Scientist: What is the target, and where does the antibody sit?

Colleague: It is the anti-sigma F factor antagonist from Eubacteriales. The site is mostly helical, with hydrophobic side chains and glycines among charged residues.

Scientist: Here is the target: MNLEFEYIKEDKLLIVKIIAEIDHHTTEKLRRKIDNEITRYMPRKVIFNFDKVSFMDSAGIGMIIGRYKIIKMLGGELEIKNVSRSIRKVFEMSGITKIIKLEEGEVYA

And the starting antibody Fv: VH: QVQLVQSGAEVKKPGASVKVSCKASGYTFTRHTISWVRQAPGQGIEWMGWILIGYGKTNYAQKVQGRVTMTTDRSTSTAYMDLRSLRSDDTAVYYCARDSFDFSSSDGDWGGMDVWGQGTTVTVSS VL: DVVMTQSPLSLPVTLGQPASISCRSSQSVVFGFFNLGLNWFQQRPGQSPRRLIYKLSNRSSGVPDRFSGSGSGTDFTLKISRVEAEDVGFYYCMQNLFLPYTFGGGTKVEIK

Colleague: Numbering runs sequentially along each chain. Every structure and binding outcome we discuss is computed, not measured.

Scientist: Heavy-chain Thr33 touches target Met73, and light-chain Phe34 touches target Ile61, Ile65 and Ser94. How's binding affected by heavy-chain T33V with light-chain F34L?

Colleague: It isn't, really, in the prediction, so the baseline, our best design so far, stays. Valine keeps the Met73 contact, while leucine retains only Ile65. The ring's extra contacts seem dispensable here.

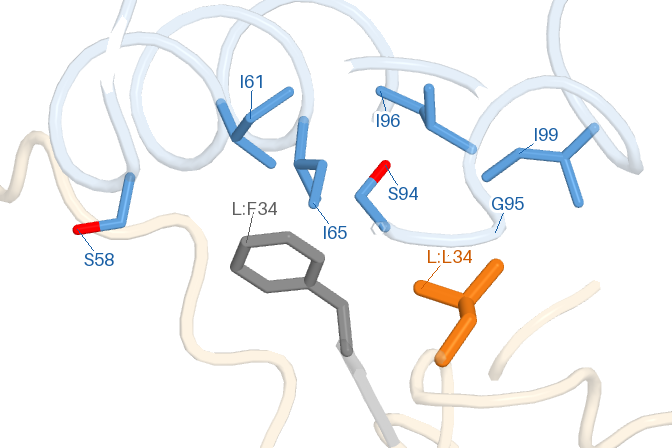
Light-chain F34L near target Ile61, Ile65 and Ser94, with the old side chain gray, the new one orange and target residues blue. The close-ups each come from a single predicted structure, whose polar contacts are dashed; the description keeps to bonds found in a majority of the models.

Scientist: Heavy-chain Lys57 lies against target Met42 and Leu74; light-chain Leu97 has no stable contact. True or false: with heavy-chain T33Y and K57M plus light-chain L97I, the antibody no longer binds as well as the baseline.

Colleague: True, predicted binding is far worse. No reliable pose emerges, so contacts cannot explain why. Tyrosine might crowd target Met73, but that mutation isn't isolated.

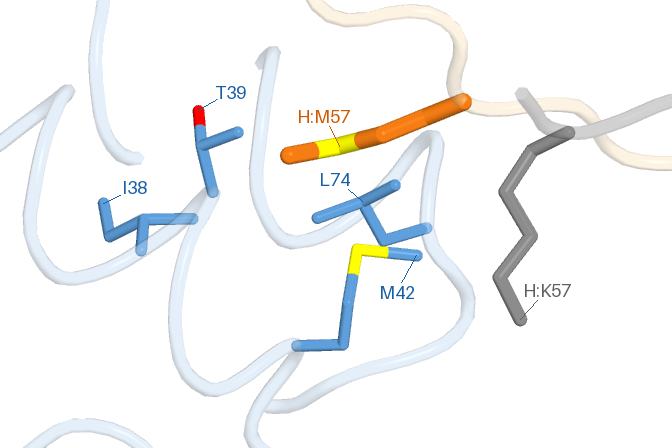
Heavy-chain K57M near target Met42 and Leu74.

Scientist: Light-chain Leu99 rests on target Met73, while light-chain Gly32, Phe98 and Tyr101 only graze the target. Would light-chain G32D, F98Y, L99M and Y101R be a step backward?

Colleague: Yes, modelled binding worsens. The new tyrosine reaches target Ile99, but the other three make no lasting contact. Less packing around Met73 may outweigh that gain.

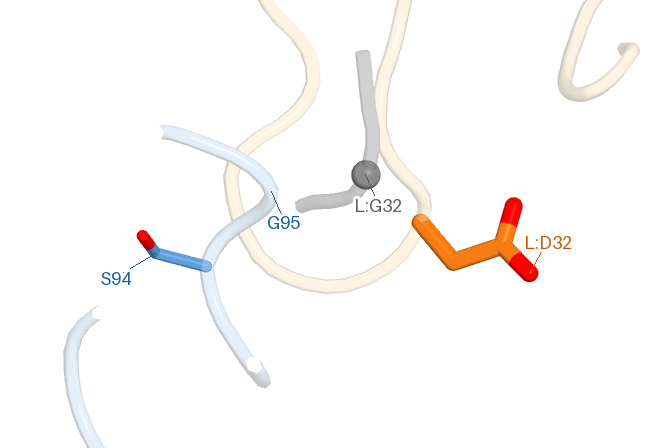
Light-chain G32D beside target Ser94 and Gly95.

Scientist: Heavy-chain Asp99 forms a salt bridge with target Lys69. What happens to binding if we go with heavy-chain D99Y, plus light-chain L99Y at that Met73 contact?

Colleague: It is predicted to weaken. The salt bridge becomes a hydrogen bond, and the light-chain tyrosine loses Met73. Added packing elsewhere, on target Ile38 and Gly66, apparently cannot compensate.

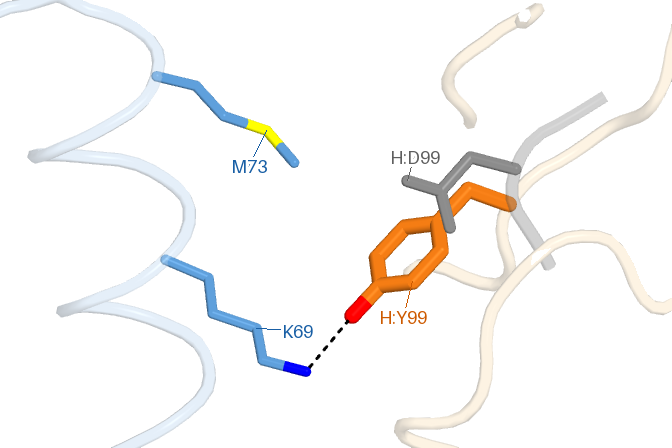
Heavy-chain D99Y near target Lys69 and Met73.

Scientist: Heavy-chain Phe101 covers target Gly66 and Ile70; light-chain Phe31 covers target Gly95, Lys98 and Ile99. Does heavy-chain F101H with light-chain F31D weaken the interaction?

Colleague: Yes, it weakens the computed interaction. Histidine holds no steady contact, and aspartate merely brushes the surface. Glycines leave backbone exposed, which probably suits a hydrophobic ring better than these polar replacements.

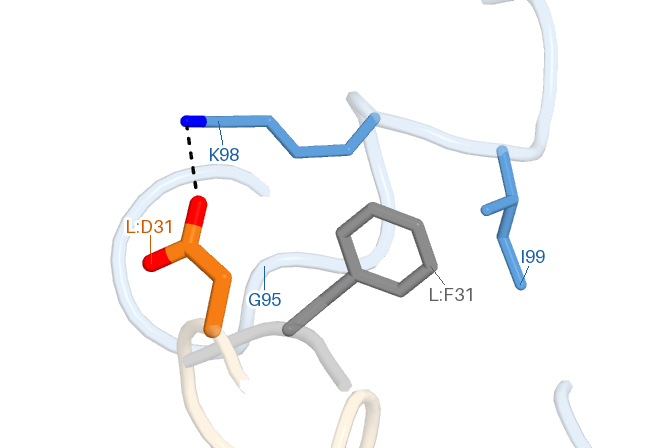
Light-chain F31D near target Gly95, Lys98 and Ile99.

Scientist: Light-chain Phe33 touches target Met93, and light-chain Leu36 touches target Ile65. Is light-chain F33P, L36Y and Y101H, with heavy-chain D99R at the salt bridge, an upgrade?

Colleague: No, a large predicted downgrade, with no dependable pose to inspect. Arginine could repel target Lys69, and proline could distort its loop, but both are inferences.

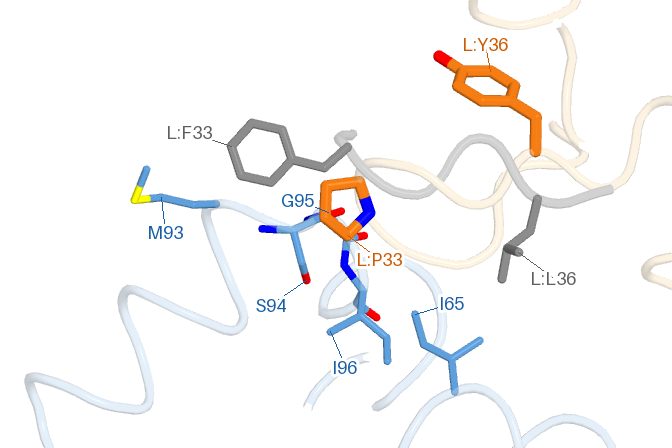
Light-chain F33P and L36Y, overlaid on the earlier pose, near target Ile65 and Met93.

Scientist: Return to the rings on target Gly66, Lys98 and Ile65. How's binding affected by heavy-chain F101R with light-chain F31K, F34M and L97K?

Colleague: Negatively, and strongly so in the prediction. The antibody can't be placed with confidence. Adding three positive charges near a site bearing target Lys69 and Lys98 plausibly hurts, as might losing the rings.

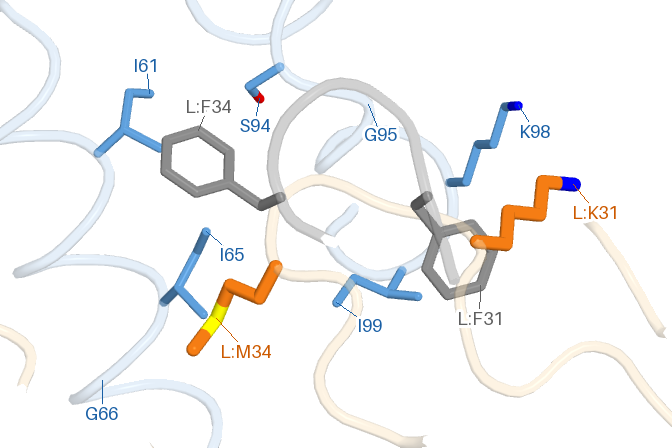
Light-chain F34M and F31K, overlaid on the earlier pose, near target Ile65 and Lys98.

Scientist: Heavy-chain Phe103 meets target Ile70, heavy-chain Trp110 meets target Ile65 and Gly66, and light-chain Asn96 skims target Lys69. True or false: with heavy-chain F103I and W110F plus light-chain F33D and N96D, binding falls below the baseline.

Colleague: True, it is expected to bind less well. The new phenylalanine contacts Ile65 and Lys69, but isoleucine and both aspartates hardly reach the target. Losing hydrophobic packing on target Met93 and Ile70 may contribute.

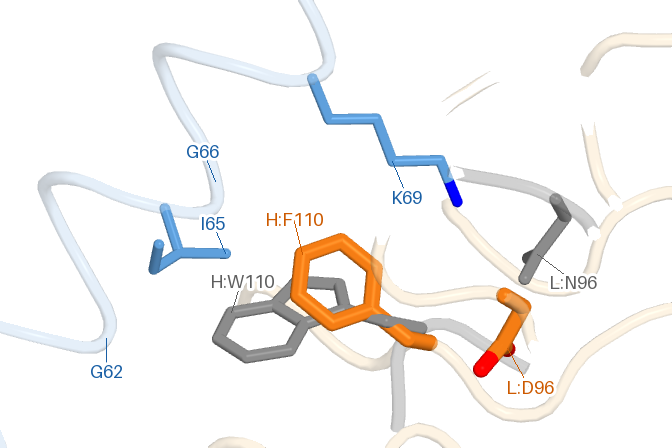
Heavy-chain W110F and light-chain N96D near target Ile65 and Lys69.

Scientist: Take heavy-chain F103I at target Ile70 again, with light-chain L36F at target Ile65 and light-chain L97F at a position lacking stable contact. Would that be a step backward?

Colleague: No, a predicted step forward, and it becomes the baseline. Heavy-chain Ile103 keeps Ile70 and makes a backbone hydrogen bond to target Arg67. Light-chain Phe36 keeps Ile65, and light-chain Phe97 reaches target Tyr68 and Ile99. The larger rings may fill unused space, though all three mutations share the credit.

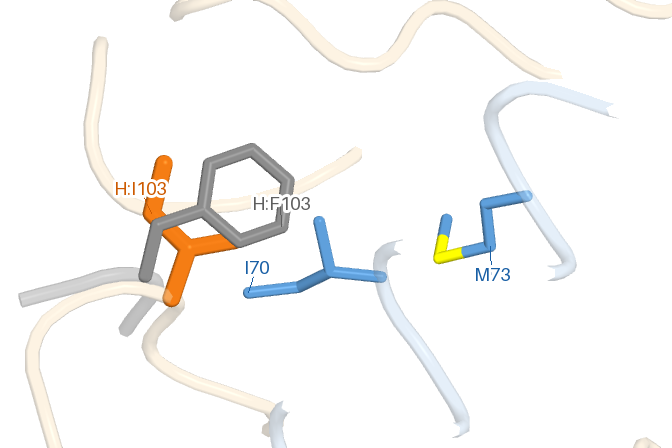
Heavy-chain F103I near target Ile70 and Met73.

Scientist: Light-chain Phe33 now rests on target Ser94, with their backbones hydrogen-bonded; heavy-chain Gly54 has no regular partner. What happens if we go with heavy-chain G54K and light-chain F33L?

Colleague: Predicted binding improves, and both carry forward. Leucine preserves both Ser94 interactions, suggesting the ring is unnecessary. Lysine only grazes target Thr39, but neighboring heavy-chain Tyr55 gains a hydrogen bond to it, and heavy-chain Leu52 regains target Leu74. The benefit may be indirect.

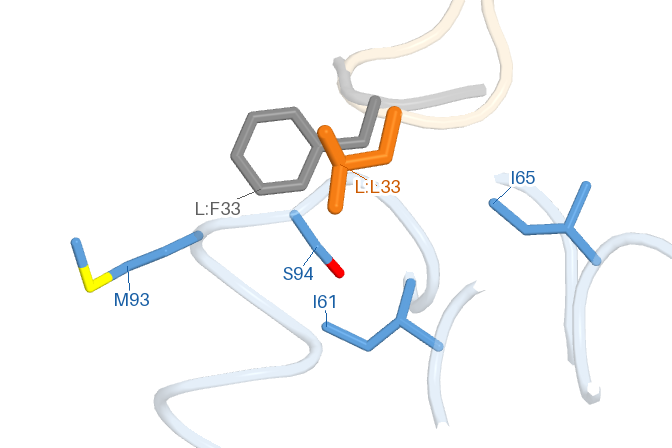
Light-chain F33L near target Met93 and Ser94.

Scientist: Heavy-chain Trp110 now contacts target Gly62 and Ile65; light-chain Phe34 contacts target Ile65, Tyr68, Ile96, Ile99 and Ile100. Heavy-chain Thr33 still meets target Met73, and light-chain Leu56 has no stable contact. Do heavy-chain T33V and W110F with light-chain F34L and L56V weaken the interaction?

Colleague: No, the modelled interaction tightens, giving a new baseline. Heavy-chain Phe110 lies on target Ile65, Gly66 and Lys69, and light-chain Leu34 keeps Ile65, Ile96 and Ile99. Contacts at the two valine positions are unchanged. Since T33V with F34L is neutral in the starting design, a better fit from W110F is plausible, but the background differs and W110F also appears in a poorer variant.

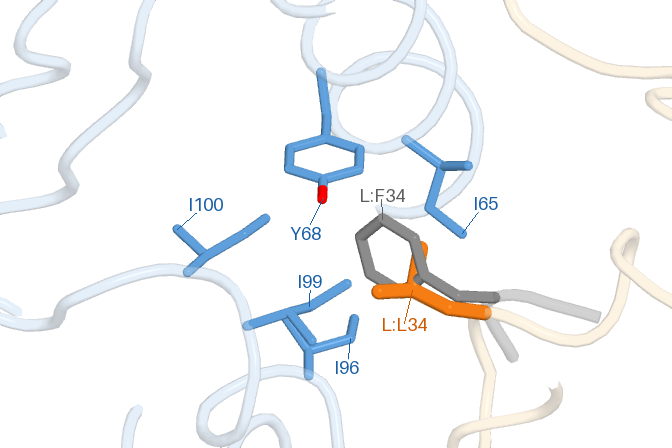
Light-chain F34L among target Ile65, Ile96 and Ile99.

Scientist: Is heavy-chain T28I with light-chain N58S, S60A and P100R an upgrade? None of the old residues consistently touches the target.

Colleague: Yes, a predicted upgrade, and all four join the baseline. The replacements make no stable contacts either, so there is no direct explanation. The backbone hydrogen bond with target Ser94 passes from light-chain Leu33 to Leu34, perhaps reflecting a loop adjustment.

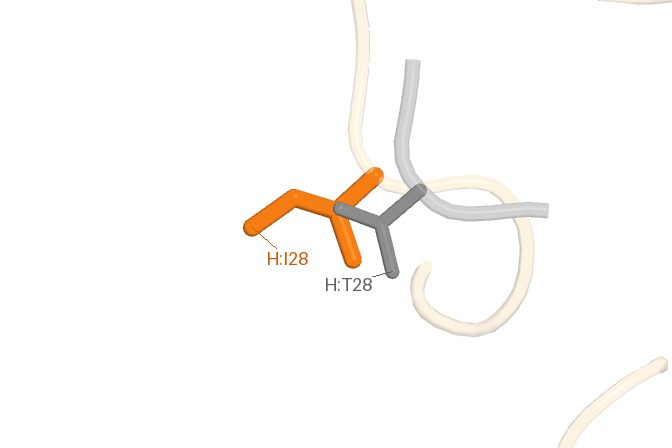
Heavy-chain T28I, with no target residue close enough to draw.

Scientist: Heavy-chain Leu52 touches target Met73 and Leu74, heavy-chain Ile103 holds target Arg67 and Ile70, and heavy-chain Ser106 meets target Met63. How's binding affected by heavy-chain L52E, I103P and S106R, plus light-chain L33F at target Ser94?

Colleague: Very negatively, according to the prediction. The pose shifts: glutamate and proline scarcely make contact, arginine forms a backbone hydrogen bond to target Arg31, and phenylalanine lands on target Ser58. Charge probably suits the Met73 and Leu74 patch poorly, and proline may constrain the loop unfavorably.

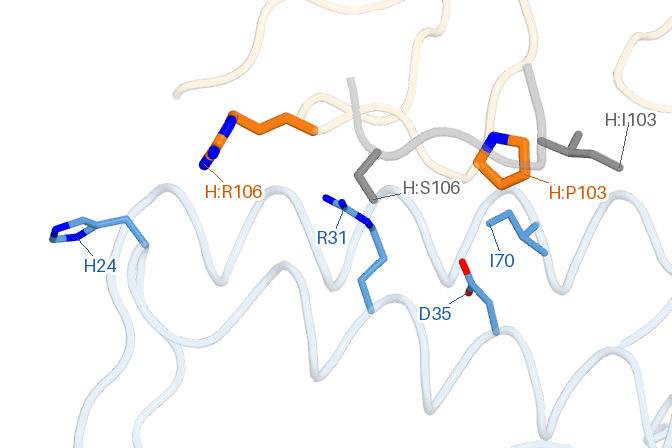
Heavy-chain S106R and I103P near target Arg31, Asp35 and Ile70, with the old binder overlaid on the new pose.

Scientist: Heavy-chain Trp50 covers target Met73; heavy-chain Phe101 covers target Gly66, Lys69 and Ile70; light-chain Leu34 contacts target Ile65, Ser94, Gly95 and Ile99. True or false: with heavy-chain W50E and F101E plus light-chain L34I, the antibody no longer matches the baseline.

Colleague: True, computed binding is much weaker. Heavy-chain Glu101 gains a salt bridge with Lys69, but heavy-chain Glu50 nearly loses Met73. Isoleucine still packs, without the Ser94 hydrogen bond. A new charge pair seemingly cannot replace the two aromatic surfaces.

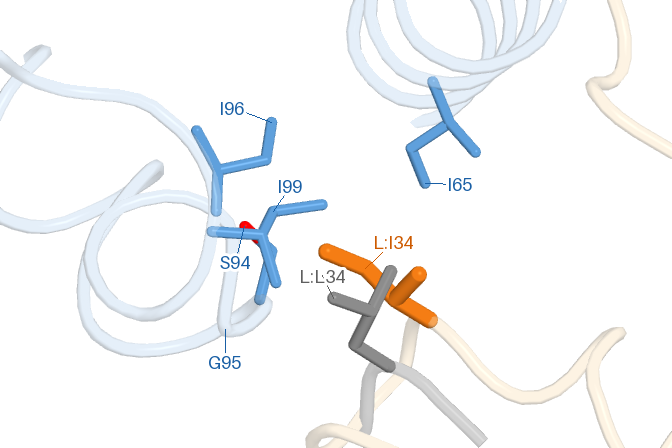
Light-chain L34I near target Ile65, Ser94 and Ile99.

Scientist: Light-chain Phe31 now rests on target Lys98 alone. Would light-chain F31Y and L34F, with heavy-chain V33A and I103N at the target Met73 and Ile70 contacts, be a step backward?

Colleague: Yes, predicted binding worsens. Both light-chain rings pack, each reaching target Ile99, but alanine hardly reaches Met73, and asparagine loses Ile70 and the hydrogen bond to target Arg67. Those heavy-chain losses may dominate.

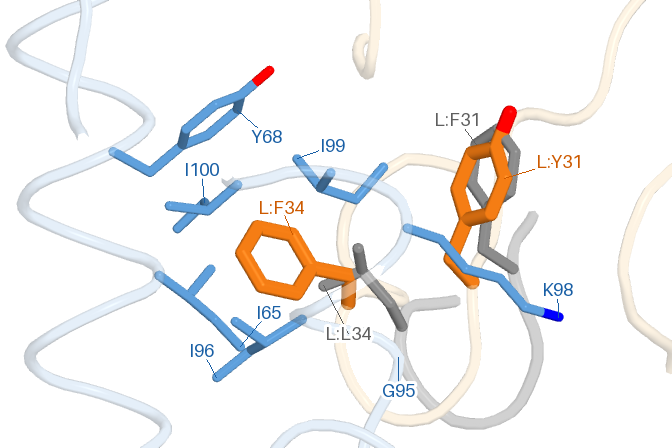
Light-chain L34F and F31Y near target Ile65, Lys98 and Ile99.

Scientist: Light-chain Phe36 touches target Ile65 and Lys69. What happens if we go with light-chain F36L, plus heavy-chain F101W over target Gly66, Lys69 and Ile70?

Colleague: Nothing really; predicted binding is roughly unchanged, so the baseline stays. Tryptophan trades Gly66 for target Met73, and leucine loses its contacts. Backbone hydrogen bonds gained elsewhere, to target Met63 and Lys69, may offset the losses.

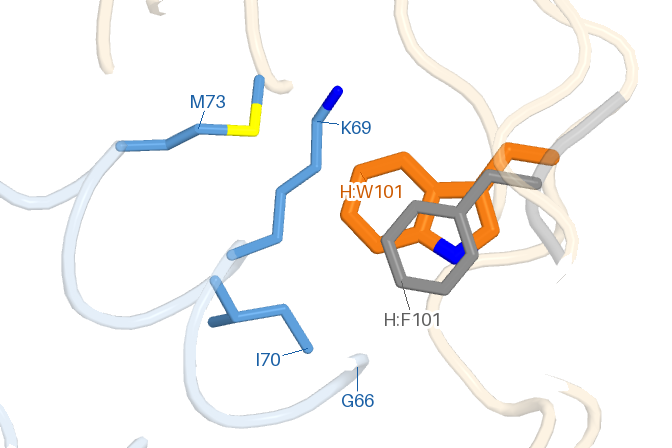
Heavy-chain F101W near target Gly66, Lys69, Ile70 and Met73.

Scientist: Which design is best overall?

Colleague: The one carrying heavy-chain T28I, T33V, G54K, F103I and W110F, with light-chain F33L, F34L, L36F, L56V, N58S, S60A, L97F and P100R. It is predicted to bind far better than the start, with a confidently modelled interface.

Its sequence is: VH: QVQLVQSGAEVKKPGASVKVSCKASGYIFTRHVISWVRQAPGQGIEWMGWILIKYGKTNYAQKVQGRVTMTTDRSTSTAYMDLRSLRSDDTAVYYCARDSFDISSSDGDFGGMDVWGQGTTVTVSS VL: DVVMTQSPLSLPVTLGQPASISCRSSQSVVFGLLNFGLNWFQQRPGQSPRRLIYKVSSRASGVPDRFSGSGSGTDFTLKISRVEAEDVGFYYCMQNFFLRYTFGGGTKVEIK

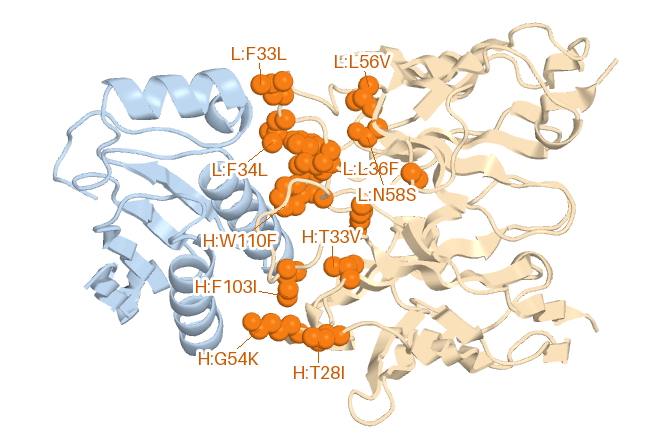
The final complex, with the target pale blue, the binder pale orange and side chains that differ from the start as orange spheres.

Scientist: So what does this target want from a binder?

Colleague: The predictions favor hydrophobic coverage of three patches. Around target Met73 and Leu74, that means heavy-chain Val33, Trp50 and Leu52 and light-chain Leu99, with heavy-chain Tyr55 also hydrogen-bonding to target Thr39. Along the helix from target Gly62 to Ile70, they favor aromatic rings at heavy-chain 101 and 110 and isoleucine at heavy-chain 103. Around target Ser94 to Ile99, they favor leucines at light-chain 33 and 34 and phenylalanines at light-chain 31 and 97. Backbone hydrogen bonds to target Arg31, Arg67 and Ser94 supplement the packing.

Because the mutations come in groups, individual preferences remain inferences. Still, the predictions often tolerate swaps among hydrophobic side chains, and they argue against putting charged residues, small polar ones or proline at these packing positions.